The surface covered by the binder was largely helical, a strip of small and nonpolar side chains with charged residues along its margins and a loop to one side. It belonged to an HNH domain-containing protein from Fictibacillus, and the binder was a 63-residue minibinder with three helices. All structures and effects reported here came from a structural model, and although plausible, they remain untested predictions.

Target sequence: MKNEKKCTKCEQLKSKKEFHKDKASKDGRMNICADCRAISRKENDFQFKQRYYHIRNKMKTLGCTDTLTFAEYSEVAKATTCTYCGRAREEGEIFHIEHVMSPSLGYPNSRANIVPSCEACNRSKYNQPVLTFYERSDTFTPELFQSFLEDFAARNGHSPDEMLGMLCTHQAGEKMIKERKQARKASRKVGA

Starting binder sequence: MNEEEFIERLKKIMGEEQGERYGKQLVKILKKEDMDFSDEEELKEVLEEINSLMYYYYFLVRR

The predicted pose of the binder on its target:
Amino acid sequence: MKNEKKCTKCEQLKSKKEFHKDKASKDGRMNICADCRAISRKENDFQFKQRYYHIRNKMKTLGCTDTLTFAEYSEVAKATTCTYCGRAREEGEIFHIEHVMSPSLGYPNSRANIVPSCEACNRSKYNQPVLTFYERSDTFTPELFQSFLEDFAARNGHSPDEMLGMLCTHQAGEKMIKERKQARKASRKVGA
Amino acid sequence: MNEEEFIERLKKIMGEEQGERYGKQLVKILKKEDMDFSDEEELKEVLEEINSLMYYYYFLVRR
């Protein structure tokens, strides 16, 4: 029996021991050798870390407090479930980190202020406050909201009731700022 | 309601430290967007909105 296998990536003939086991494969071994798999994982890890630095650069522009480490970012981006719909993260998928209270209002870029979100929920929520999203979403159920509130409150050192007050303050602030910006735009058009 | 009164009311809602911190943050940002923000009626309106949201979501969450 042959003890060698050709890697489909580097095209080198290598001992079967140099290929990781794979029960889905015909011969029980992956089609790329362990060396090529390691290189690919290192390249993916580099790209993943660049996403974190991009977020930090945005936070520097906003001037908010920024305490988020790569380890913390990675934990949230690779969480097991989406905060807002509860679905499991798929293999290879990277979740968005969602700032619950907006950095544009001066809230920090910190582990305490971020939660994992799938692509669909991130697009659906966009820049809405979390309470507004809760009212509008078909998938952010009362059970999911309660779990979010308890976890987020605990992470921030608050009771759920105190955290609800903070979230309501955040939503009222967002509303007031949006209304004043719209009034300013209307005034400029009239004055012109 | 002046800024000090507004912050004292927020402290009753979310606790001493957080009411001070987030109350000051909110007032700072609102002043940035509107030069007349010290208007007593406007801070009262913000507080009334917060209280209304609190009653609404407290009931919805606690059921």

The binder's third helix lay along target residues G165, C168, T169, A172 and M176, and its far end reached L131, Y134 and E135. The second helix ran alongside, near the target loop bearing Y107. Below, residues numbered above 100 are the target's and the rest are the binder's. Each mutant was compared with the parent sequence, meaning the best design up to that point.

Y58N+V61S lowered the predicted affinity. At the end of the third helix, Y58 had grazed target L164 and V61 had rested against F145. Both replacements were smaller and more polar, which may have weakened this nonpolar patch, but the mutant could not be placed reliably on the target, so its contacts were unknown.

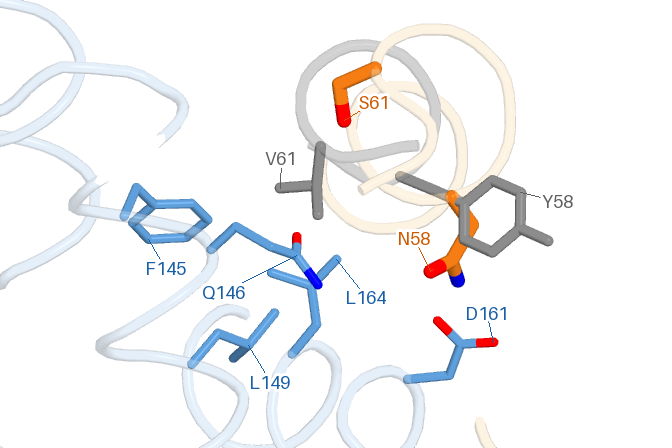
Y58N and V61S near target F145, D161 and L164, with old side chains in gray, new ones in orange and target residues in blue. Here and below, any dashes link polar atoms that lie close in one sampled model; a bond that most other predictions lack is treated as absent in the text.

R21L+Y22L+V46L raised the predicted affinity and became the parent sequence. The binder shifted on the target. In the second helix, position 22 left Y107 for M166, while position 21 traded a glancing contact with P108 for one with H158. In the third, L46 reached A172 as well as M176, which valine had already touched. The leucines plausibly fitted the nonpolar strip better, though their contributions could not be separated.

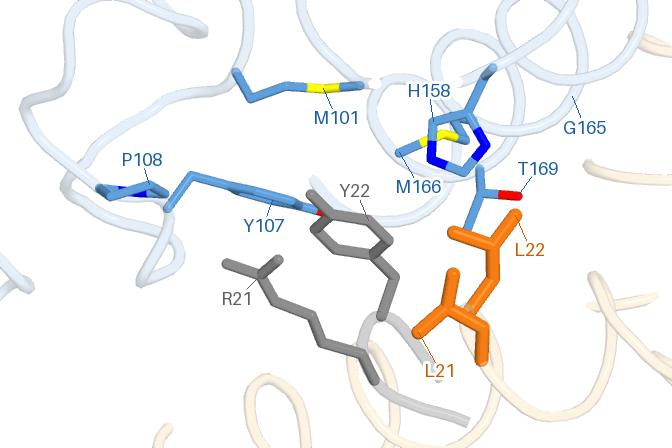
R21L and Y22L with target Y107, P108, H158, M166 and T169.

I29F+L46M was expected to hurt binding. The ring at position 29, in the second helix, kept L105 and gained G173 and I177, but gave up Y107. Methionine at 46 held M176 and lost A172. Either loss might have outweighed the phenylalanine's wider reach.

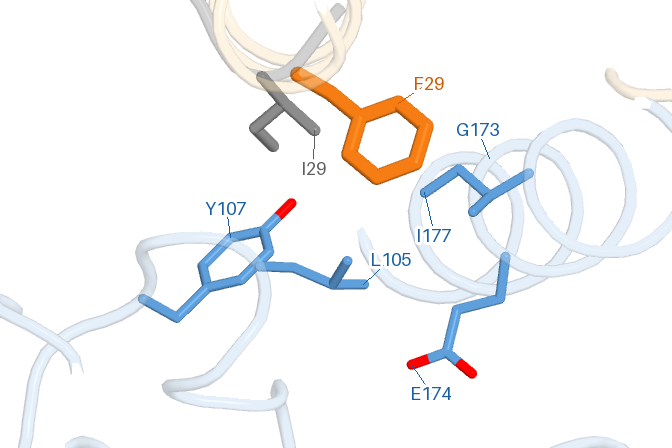
I29F among target L105, Y107, G173 and I177.

For L26Y+L53M, predicted affinity was lower. Tyrosine pressed against T169 and G173, which L26 had only brushed from the second helix, and M53 kept the leucine's partners, C168, Q171 and A172. The binder moved, however, and its Y57 lost a hydrogen bond to the L131 backbone. The rigid new ring may have been accommodated at the expense of contacts elsewhere.

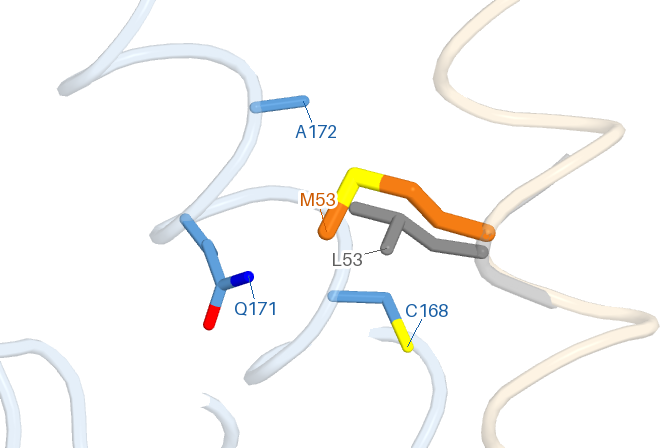
L53M beside target C168, Q171 and A172.

With Y57Q+Y58V, the modelled affinity fell. Y57 had lain against L131, E135 and L164, hydrogen bonding to the backbone of the first and to the second. Glutamine retained some packing and touched C168, but made neither bond. V58 lost D161 and scarcely reached L164. Removing two neighbouring rings probably left this end of the site poorly filled.

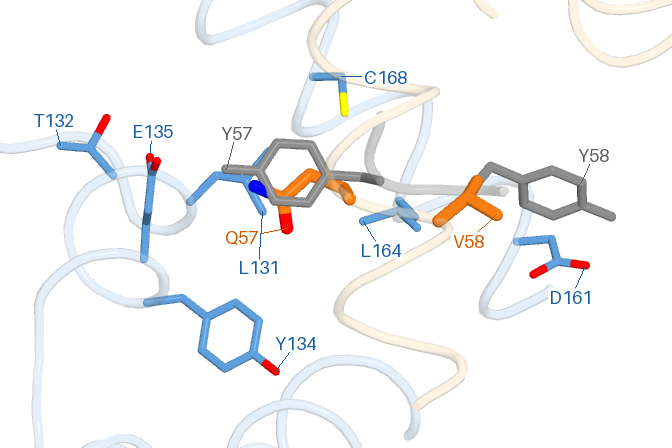
Y57Q and Y58V facing target L131, E135, D161, L164 and C168.

L21Q+I29S+R62N left the predicted affinity about the same, and the parent sequence was kept. Position 21 lost its faint contact with H158, and position 62, near the binder's C terminus, lost both a salt bridge to D161 and its contact with L164. Serine at 29 let go of Y107 but hydrogen bonded to the L105 backbone. These edge contacts either mattered little or offset one another.

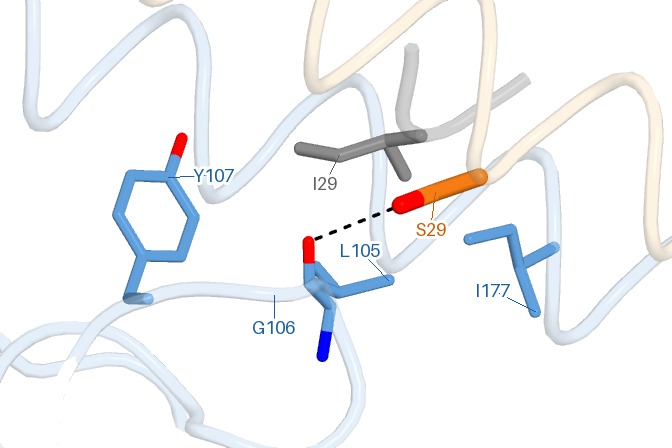
I29S next to target L105, G106 and Y107.

M35V+Y58F was expected to help greatly, and it became the parent sequence. V35, in the loop before the third helix, touched M176 and R180 just as methionine had. F58 kept D161 and L164 and added G165, while binder M14 came to rest on G165 and T169. Glycine leaves the face of a helix open, and a ring without a hydroxyl may have settled there more easily, although the valine could also have contributed.

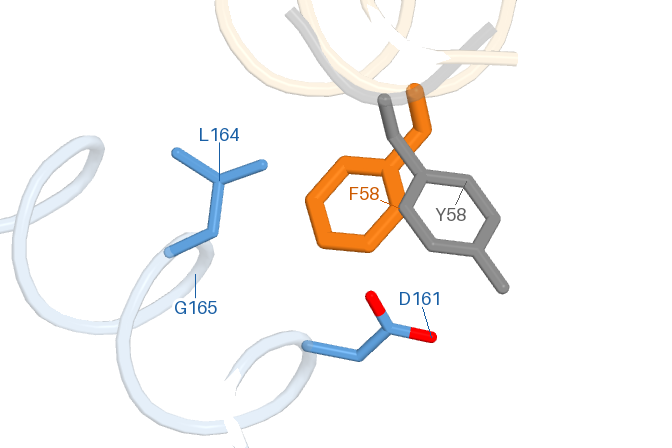
Y58F against target D161, L164 and G165.

Predicted affinity rose with L26M+Y57F, and both substitutions were carried forward. M26 packed against T169 and G173, where leucine had just grazed G173. Tyrosine had reached the same pair, but a flexible methionine may have done so with less strain. F57 gave up both of the tyrosine's hydrogen bonds, kept L131, E135, L164 and C168, and added Y134. The ring therefore seemed to matter more than its hydroxyl.

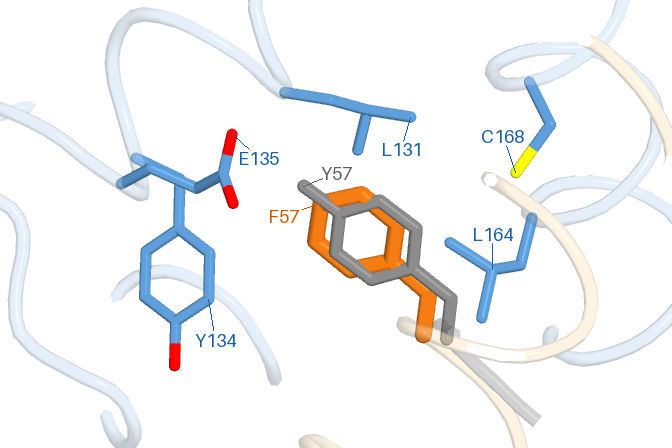
Y57F surrounded by target L131, Y134, E135, L164 and C168.

L30A+F58R gave a far lower predicted affinity. Alanine was too short to maintain the second helix's contact with M176. Arginine at 58 still touched L164 and formed a salt bridge with D161, yet the mutant lost binder Q18's hydrogen bond to the E162 backbone. An exposed ion pair competes with water, and it probably made a poor exchange for the nonpolar packing removed.

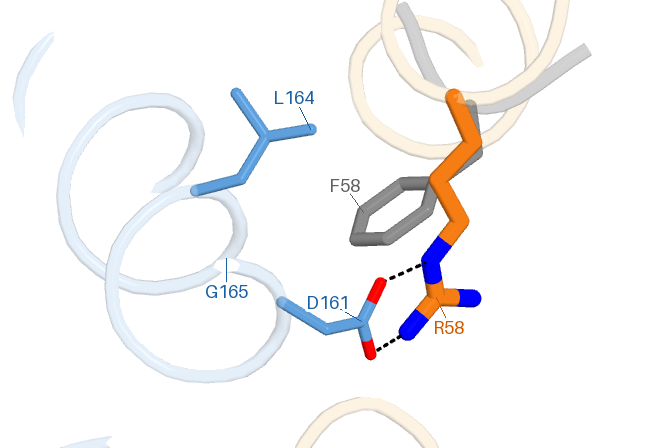
F58R near target D161, L164 and G165.

V35Y+E42V+E49M was expected to hurt badly. Y35 kept the valine's partners and added a hydrogen bond to the M176 backbone. In the third helix, however, V42 lost the salt bridge to R180 and nearly all contact with M176, and M49 replaced the salt bridge to K175 with packing on K175 and M176. Stripping two acids from beside these basic residues was a possible cause, as was the added bulk in the loop.

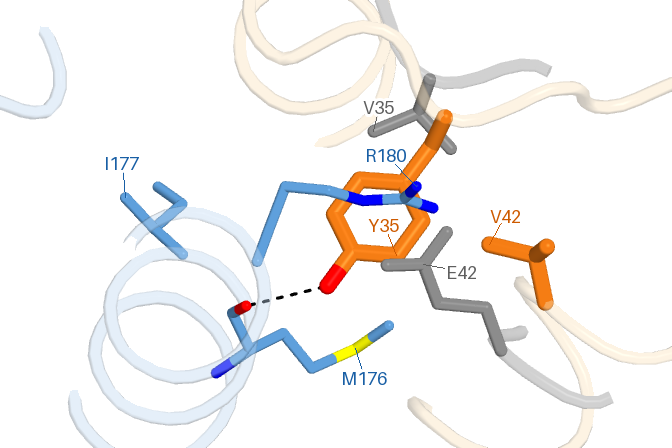
V35Y and E42V with target M176, I177 and R180.

I13M+M54V made little difference to the predicted affinity and was not retained. Position 13, in the first helix, had no lasting contact with the target in either form. Valine at 54 kept C168 but lost G165, which binder L22 now touched, perhaps compensating for the shorter side chain.

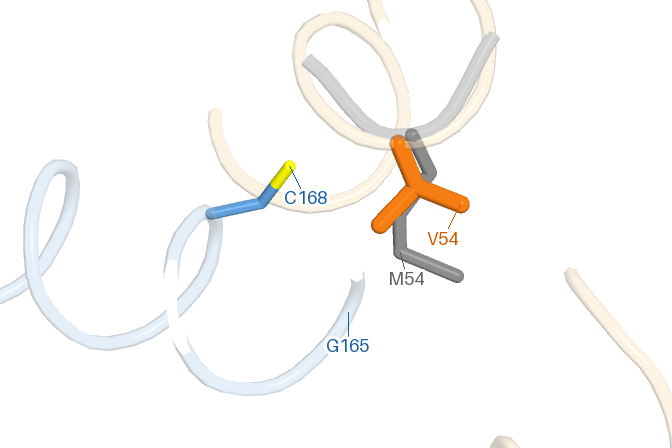
M54V opposite target G165 and C168.

The computed affinity dropped sharply with I50T+L60K. In the middle of the third helix, I50 had covered T169 and A172, whereas threonine reached only T169. Neither leucine nor lysine at 60 engaged the target steadily. This pointed toward position 50, where a smaller, polar side chain would suit the nonpolar centre poorly, although an indirect effect of the lysine remained possible.

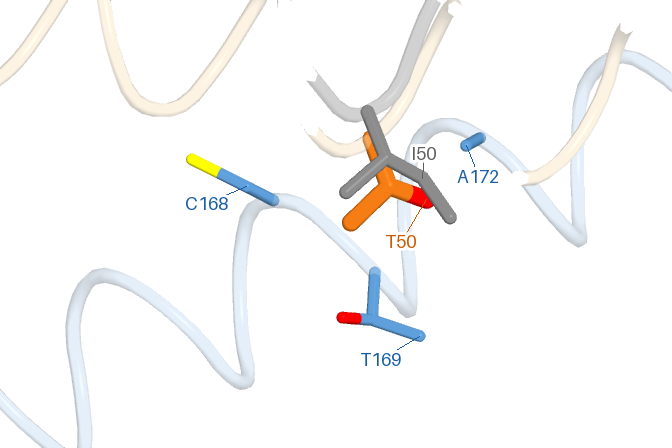
I50T over target C168, T169 and A172.

For E17K+I50T, predicted affinity was far lower, and no dependable binding arrangement emerged. E17, in the second helix, had made no persistent target contact. Two damaging mutants now shared I50T, which strengthened the inference that threonine was responsible, though it was never tested alone.

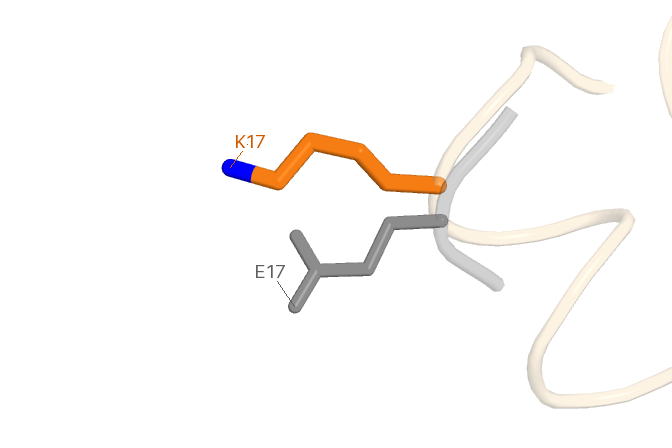
E17K overlaid on the parent's position in the complex, with no target residue near enough to be drawn.

E42P+R62L was roughly neutral for predicted binding, so the parent sequence stayed. Proline lost the salt bridge to R180 and only skimmed M176, and L62 lost both D161 and L164. Neither ion pair appeared essential. This suggested that the earlier fall with V35Y+E42V+E49M owed more to position 35 or 49 than to the missing R180 bridge.

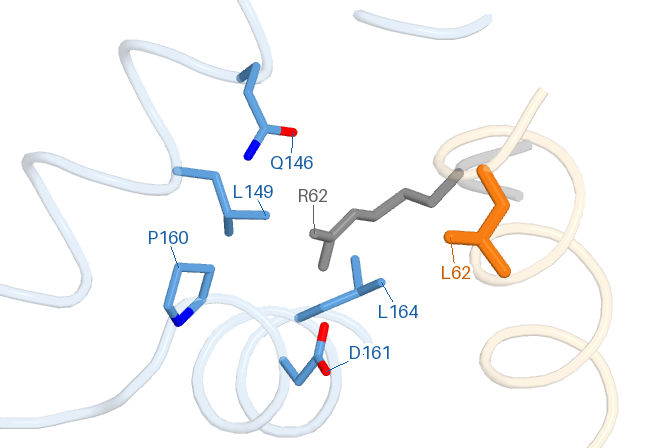
R62L near target Q146, L149, D161 and L164.

E33N+E48A had no clear effect on predicted affinity and was set aside. At the end of the second helix, N33 still touched I177, but the backbone hydrogen bond to R180 disappeared. Position 48 stayed clear of the target as either residue. Both acids seemed dispensable.

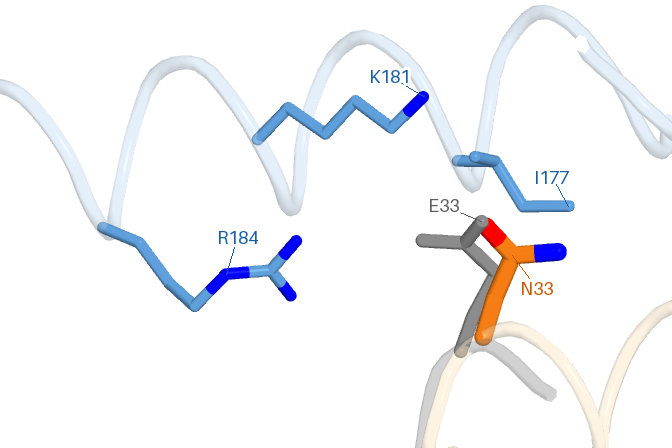
E33N beside target I177, K181 and R184.

The best design overall combined R21L+Y22L+V46L, M35V+Y58F and L26M+Y57F. Its interface was modelled with confidence, and its predicted affinity was far higher than that of the starting binder.

Final binder sequence: MNEEEFIERLKKIMGEEQGELLGKQMVKILKKEDVDFSDEEELKELLEEINSLMYYFFFLVRR

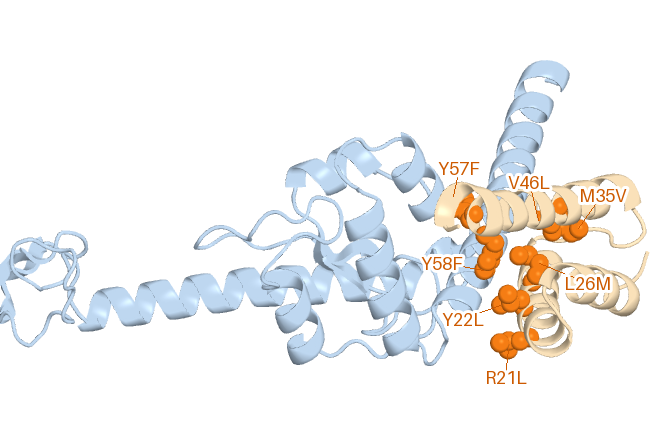
The final complex, with the target in pale blue, the binder in pale orange and the side chains that differ from the start as orange spheres.

Taken together, the predictions favored continuous nonpolar cover of the target helix from L164 to M176. Binder L46, I50 and L53 converged on A172, L22 and M26 flanked T169, and L30 and V35 covered M176, all of them medium-sized nonpolar side chains. At the other end, phenylalanines were favored at 57, against L131, Y134 and C168, and at 58, against L164. Glutamate at 49, paired with K175, appeared worth keeping, whereas the charges at 33, 42 and 62 could be given up with little predicted change.

The changes to avoid, with the caution that each was seen only in combination, were threonine at 50, alanine at 30, small or polar replacements for the rings at 57 and 58, and new aromatic bulk at 26, 29 or 35. In these models, an added hydrogen bond or salt bridge at the rim did not make up for a poorer fit along the nonpolar strip.